User: The target is a NERD domain-containing protein from Gordonia polyisoprenivorans: MDVSVTYPDGRLVIYQLKYYPEGMSGGFVGRRDKVKKSFVRAVKEQEPHEWVLVAPCSNFTTPEKGYIRRLPEAFTPAGKRRPTVGWMGRAELNQMLIDYPEVDRWLTLNHYRRTRQIFEQEQTAAQRLEC

The starting minibinder is: MPELLFKYLEKLLEKLPSPEAYFVLIFALAAFYKAIKQGDPPTITFRFRDGKEITVRADDDDDDDEDKAFEKFFIKLAIALENQ

This is the structural model for those sequences.
Amino acid sequence: MDVSVTYPDGRLVIYQLKYYPEGMSGGFVGRRDKVKKSFVRAVKEQEPHEWVLVAPCSNFTTPEKGYIRRLPEAFTPAGKRRPTVGWMGRAELNQMLIDYPEVDRWLTLNHYRRTRQIFEQEQTAAQRLEC
Amino acid sequence: MPELLFKYLEKLLEKLPSPEAYFVLIFALAAFYKAIKQGDPPTITFRFRDGKEITVRADDDDDDDEDKAFEKFFIKLAIALENQ
């Protein structure tokens, strides 16, 4: 999955989402090839000005950042514009939740209501769900 | 209309059986709220692995009501994820 942001001036930023909580090193080094393929497809199909790898890893390591940084030079298809590149790890994702507390509010409220609805369906829940 | 929205959220969570789906949801919601709060807002397109797309324009007719804008976005997202 990816998220494309098109600004009013025509600038296009693509956020490439990869569920890589372990990152792309050691036993997970094969994930770099999948990242490269996603980058190439994005450039071929959409030609973004900026491409950002988003993953819930605790930190991108220096070698991993180096790999991401080199994607435009190494793998931009012939005749296509080279995008700038970036990354977002868990710290950046947590900052988004801090900046947009509406997300956390909706997620928390949904979990509470779902739990309460299941309990009420199985028992006379009003007697047990006093908070 | 919180009751209707929670019904769609509940349905969406039933279709998100994995930590990957939860990760995608968190980012999508954060990106949406970031977009609706910008003074010169961008257009955001969510593209799923099956090629389905959800496009959100932060200057929708409901710009004065963030909860309505969120509800419309969430219903579109739920439909797209249901067809995964």

How does it sit?

Advisor: All structures and outcomes here are model predictions, and experiments might disagree. The binder's second helix lays Phe23 and Phe27 against a hydrophobic target patch including Leu17, Val54 and Leu93, while its Tyr33 meets target Tyr100 and Glu102. The binder's first strand pairs with target Asp2, Ser4 and Thr6 through backbone hydrogen bonds.

User: With that binder as the baseline, what does L5M/F6Y/E20Q/Y33H do?

Advisor: Predicted binding is reduced. The pose shifts: binder Gln20 lets go of target Tyr19, His33 keeps only target Tyr100, and binder Lys37 loses its salt bridge. New contacts from binder Met5 and Tyr6 to target Glu102 apparently cannot compensate.

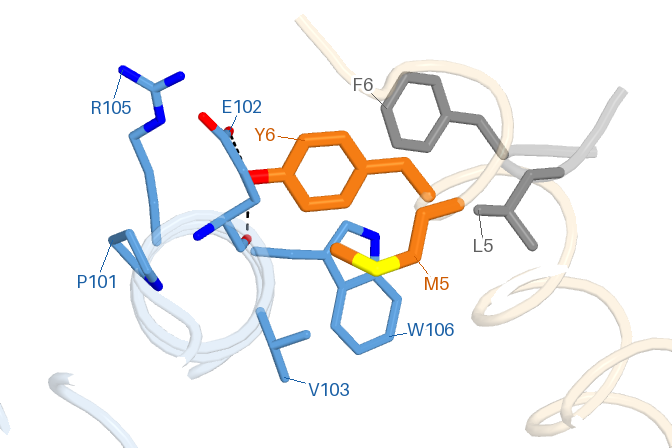
F6Y and L5M near target Glu102 and Trp106, with old side chains gray, new ones orange and target residues blue. Dashes in these pictures mark polar contacts in a single prediction; the text counts only contacts that most of the models share.

User: And F6W/F23M/Y33V/K34I?

Advisor: This mutant underperforms badly in silico, with no reliable placement. Binder Phe23 and Tyr33 both lose their rings, which may cost hydrophobic packing, though no single mutation can be blamed.

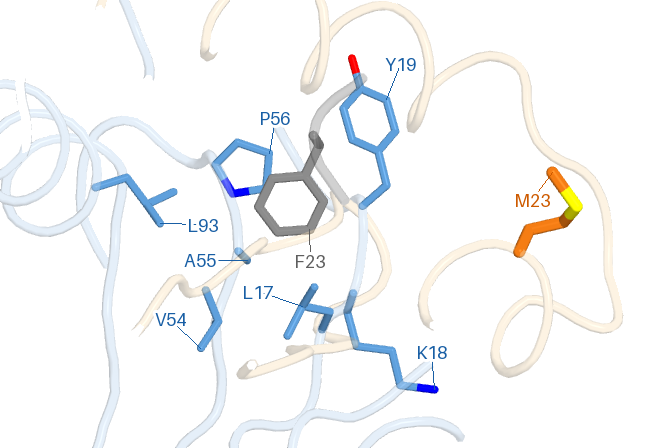
F23M, overlaid on the baseline pose, near target Leu17, Tyr19 and Leu93.

User: What about Y33E/Q38F/R47E/E66D?

Advisor: It is predicted to be strongly deleterious, leaving the pose uncertain. Repulsion is plausible: binder Glu33 would face target Glu102, and Glu47 replaces an arginine that formed salt bridges with target Asp2 and Glu45.

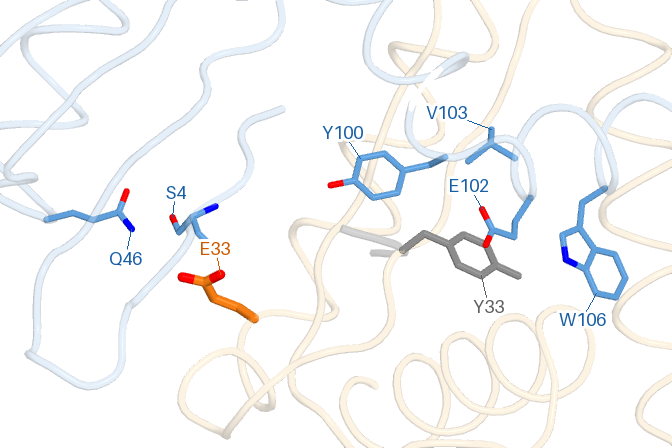
Y33E, overlaid on the baseline pose, near target Tyr100 and Glu102.

User: How does L5V/T43H/R47W/F70W fare?

Advisor: It brings a large predicted loss, and no trustworthy pose. Tryptophan cannot form binder Arg47's salt bridges, and both Leu5 and Phe70, which rested on target Trp106, change size.

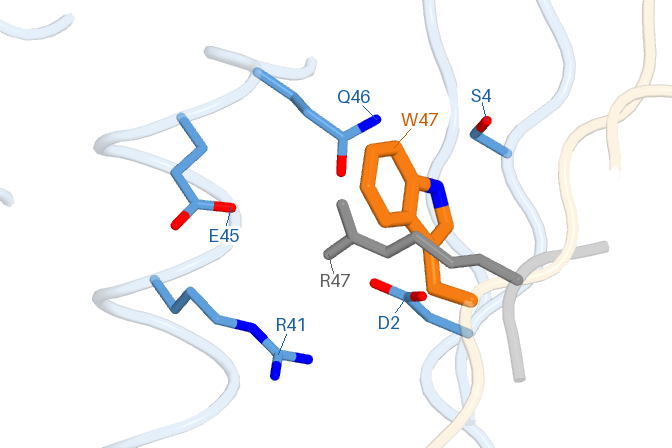
R47W beside target Asp2, Glu45 and Gln46.

User: What happens with A31K/F46L/F48V/V56G?

Advisor: Predicted binding is improved, making this the baseline. Binder Lys31 reaches further than alanine, packing against target Tyr15 and hydrogen-bonding to it, which may help. The smaller Leu46 only grazes the target strand, while Val48 keeps target Met1, now also touched by binder Glu20 and Arg49.

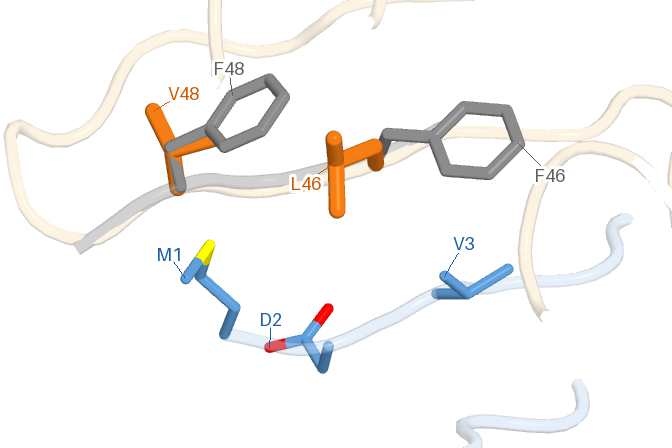
F46L and F48V beside target Met1, Asp2 and Val3.

User: And L9N/F23L/V24P/D40P?

Advisor: These are predicted to diminish binding sharply, and the binder finds no dependable position. Leucine offers the hydrophobic patch less surface than Phe23, and proline may distort the helix where binder Val24 touched target Met1 and Leu17.

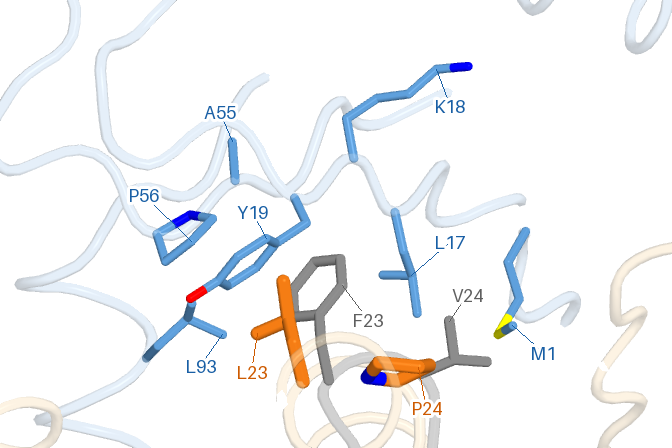
F23L and V24P near target Met1, Leu17 and Tyr19.

User: What does L9V/E10D/I36L/T43I do?

Advisor: It outperforms in silico and becomes the baseline, though the mutated residues' contacts don't explain why. Binder Val9 loses target Trp106, Asp10 and Leu36 make no lasting contact, and Ile43 keeps the backbone bond to target Thr6. The benefit may be indirect: binder Leu4 and Phe6 now meet target Ile98 and Tyr19, respectively, and Lys7 forms a salt bridge with target Asp104.

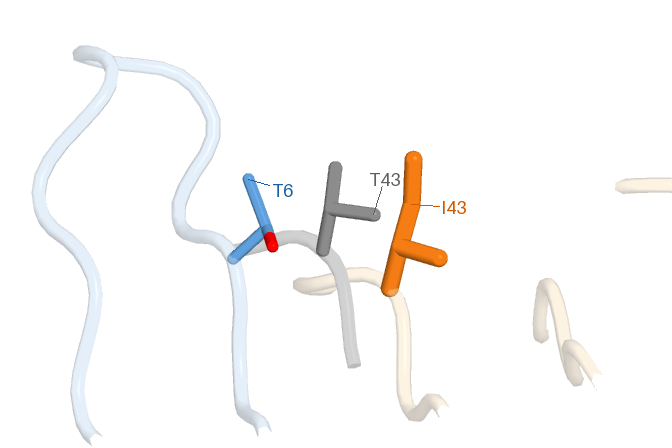
T43I beside target Thr6.

User: How about L12E/F23D/F27Y/Y33E?

Advisor: Predicted binding is greatly reduced, with no credible pose. Binder Asp23 and Tyr27 would put a charge and a hydroxyl into the hydrophobic patch, probably at a cost. Glutamates also replace the binder's packing against target Tyr112 and Tyr100.

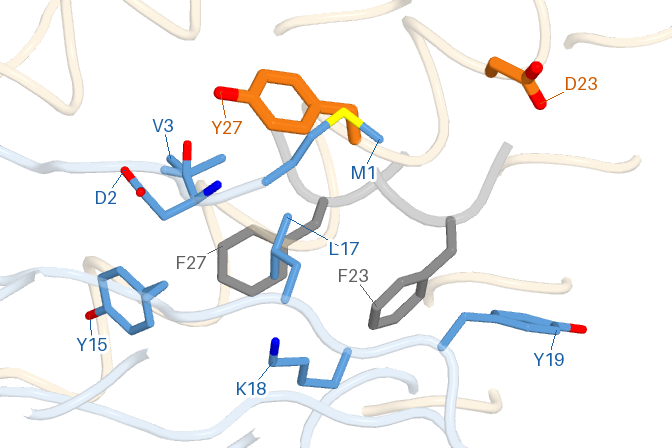
F27Y and F23D, overlaid on the baseline pose, near target Val3, Leu17 and Tyr19.

User: And E14K/P41Y/P42L/R47H?

Advisor: The result is a predicted loss, perhaps because two salt bridges vanish: binder Glu14 to target Arg116, and binder Arg47 to target Glu45. His47 preserves strand pairing and bonds to target Ser4, while Leu42 keeps proline's packing partners.

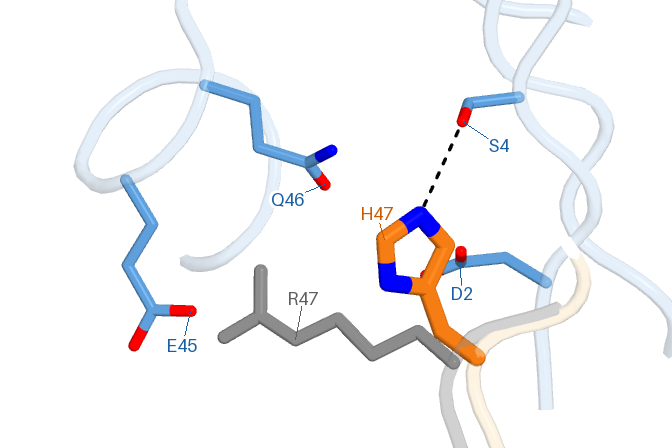
R47H near target Asp2, Ser4 and Glu45.

User: What about F6V/K7R/A30S/R47Y?

Advisor: This mutant underperforms in silico. The pose moves, and binder Val6 lacks phenylalanine's contacts with target Tyr19 and Pro56. Binder Arg7, though still positive, loses target Asp104, and Tyr47 bonds to target Gln46 but cannot form the salt bridge to Glu45.

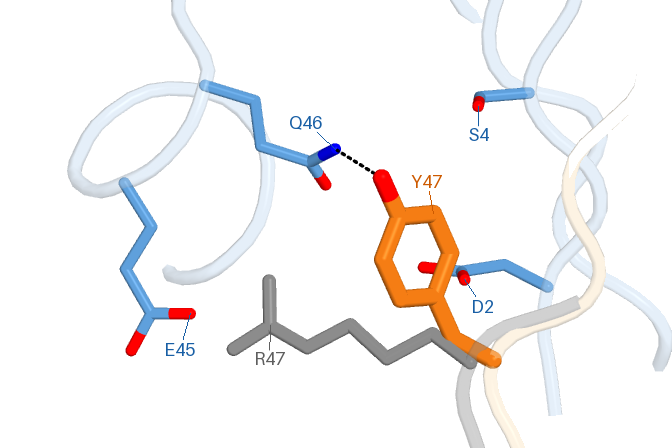
R47Y near target Asp2, Glu45 and Gln46.

User: How does K11V/D40E/I75E/I79E compare?

Advisor: It is predicted to be neutral, so the baseline stays. Binder Val11 trades target Tyr112 for His111, and Glu40 still touches target Pro8. Binder Glu75 gives up target Ile118, suggesting that contact is dispensable.

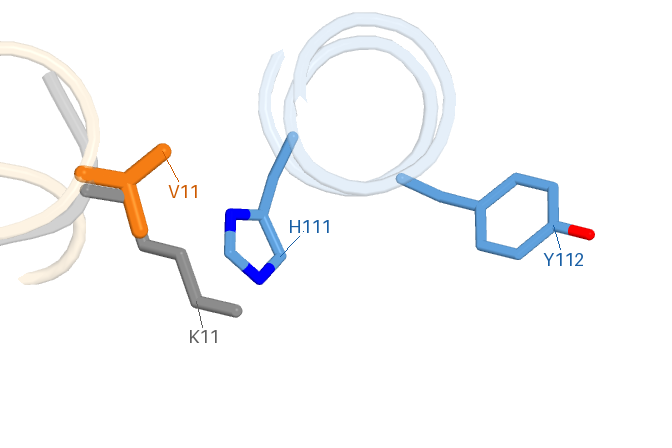
K11V beside target His111 and Tyr112.

User: And E3D/L4Q/K11E/I44V?

Advisor: Predicted binding is essentially unchanged, and the baseline stands. The pose shifts, binder Asp3 and Gln4 release the target helix around Asn94, and the shorter Val44 only brushes target Val5. The binder's N-terminal contacts therefore seem partly expendable.

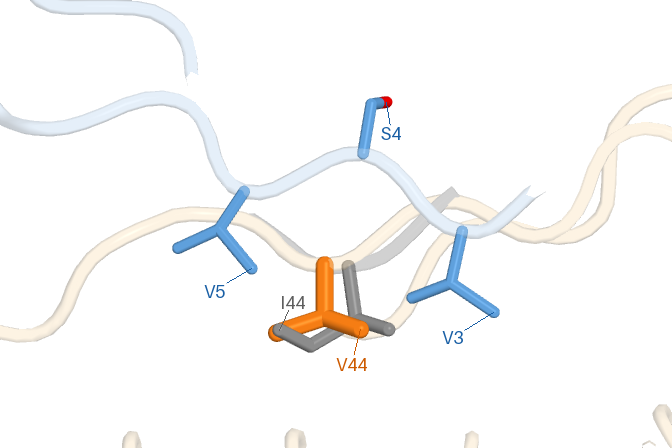
I44V beside target Val3, Ser4 and Val5.

User: What does K11E/Y33F/D67Y/E71A do?

Advisor: There is no clear predicted gain or loss, so it is not adopted. Binder Phe33 keeps target Tyr100, Glu102 and Val103, suggesting the ring matters more than the hydroxyl. Binder Glu11 makes no lasting contact, and Tyr67 and Ala71 merely skim target Trp106.

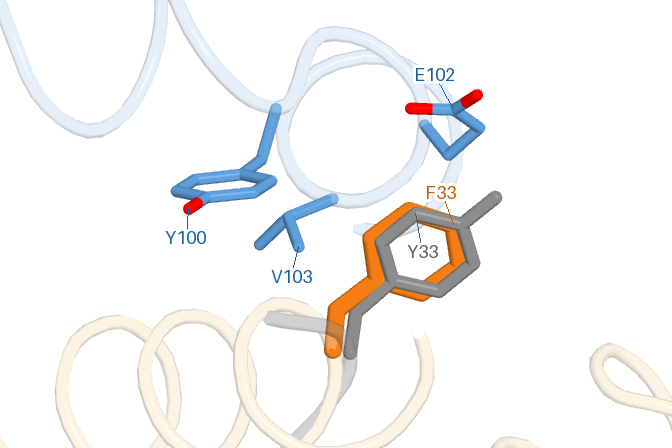
Y33F near target Tyr100, Glu102 and Val103, with the old binder overlaid on the new pose.

User: How about E3Q/L5S/Y33D/T45H?

Advisor: The predicted loss is large. In a shifted pose, binder Gln3 and Ser5 leave target Asn94, and Ser5 also loses target Leu93. Binder Asp33 retains only target Tyr100, possibly repelled by Glu102, while His45 still pairs with target Ser4.

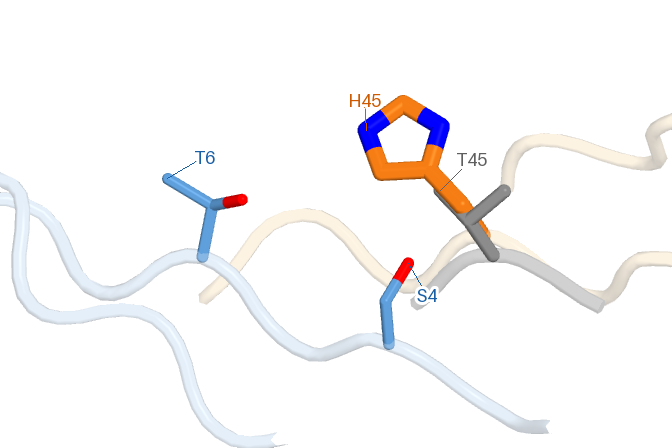
T45H beside target Ser4 and Thr6.

User: And K7T/E20D/F27K/A28K?

Advisor: It is predicted to be highly deleterious, with no convincing placement. Lysine replaces binder Phe27 among target Val3, Met88, Leu93 and Met96, where burying a charge is probably costly. Binder Thr7 also cannot keep the salt bridge to target Asp104.

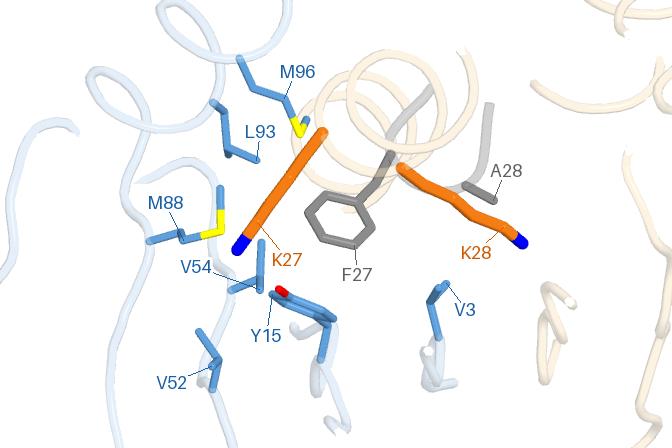
F27K and A28K, overlaid on the baseline pose, near target Val3, Met88 and Met96.

User: What happens with P19F/T45H/L46D/I79L?

Advisor: Predicted binding is severely reduced, and the pose is unresolved. Binder Asp46 would bring a charge near target Met1 and Val3, where phenylalanine and leucine were accommodated. The bulkier binder Phe19 might also crowd target Tyr19.

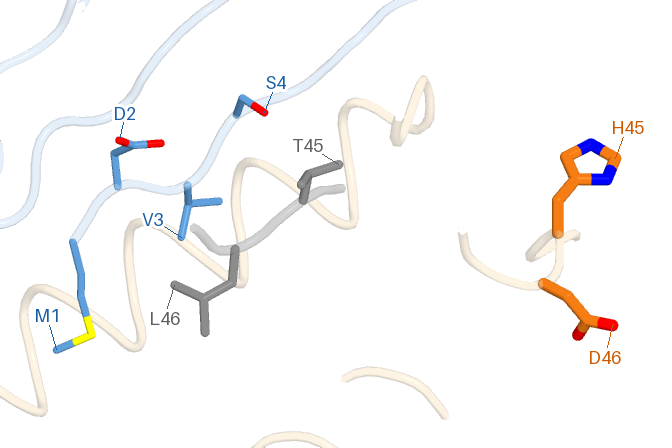
T45H and L46D, overlaid on the baseline pose, near target Met1, Val3 and Ser4.

User: And P19E/E20G/P42K/I43V?

Advisor: These mutations are predicted to diminish binding, although binder Glu19 gains a hydrogen bond to target Tyr19. Binder Gly20 gives up most of glutamate's packing and may loosen the helix. Binder Lys42 swaps proline's packing on target Val5 and Tyr7 for contacts with Thr6 and Pro8.

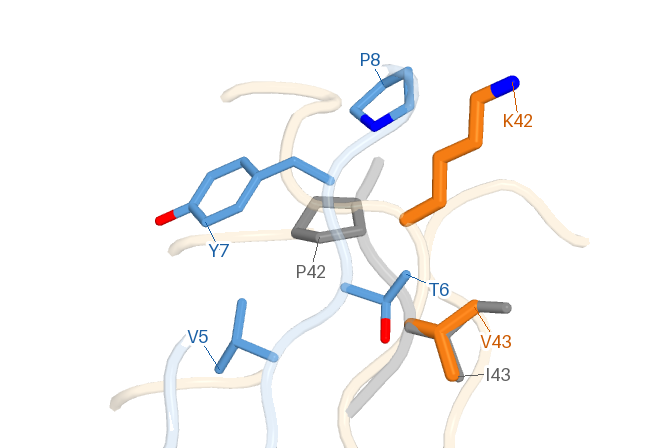
P42K and I43V beside target Val5, Thr6, Tyr7 and Pro8.

User: Which design comes out best?

Advisor: The one combining A31K/F46L/F48V/V56G with L9V/E10D/I36L/T43I. It far outperforms the start in silico, with a confidently predicted interface.

Its sequence is: MPELLFKYVDKLLEKLPSPEAYFVLIFALAKFYKALKQGDPPIITLRVRDGKEITGRADDDDDDDEDKAFEKFFIKLAIALENQ

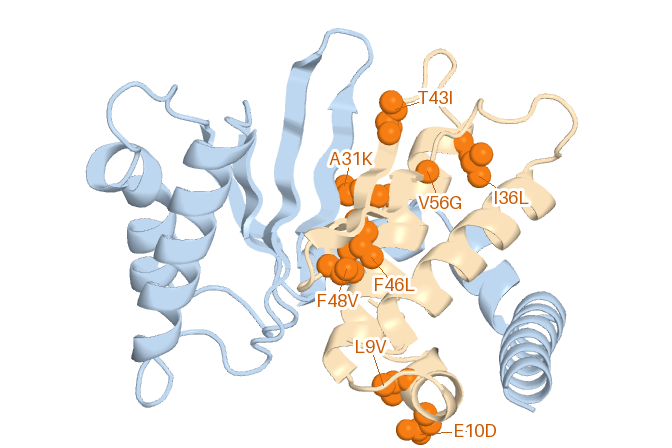
The final complex, with the target pale blue, the binder pale orange and side chains that differ from the start as orange spheres.

User: What does this target want from a binder?

Advisor: Mutations always came in groups, so each preference is an inference. The predictions favor phenylalanines at binder positions 23 and 27, covering the patch around target Leu17, Val54 and Leu93, and tyrosine or phenylalanine at 33, against target Tyr100 and Val103.

They also favor a binder strand paired with target Asp2 to Thr6, with Pro42 at its approach, a hydrophobic residue at 46, and Arg47 facing target Glu45. Binder Lys31 against target Tyr15 accompanies one predicted gain, while binder positions 11 and 75 appear tolerant of change.

Avoid smaller or more polar residues at binder positions 23 and 27, acids at 33 and 46, loss of the positive charge at 47, and proline or glycine at 24 or 20, respectively, in the second helix.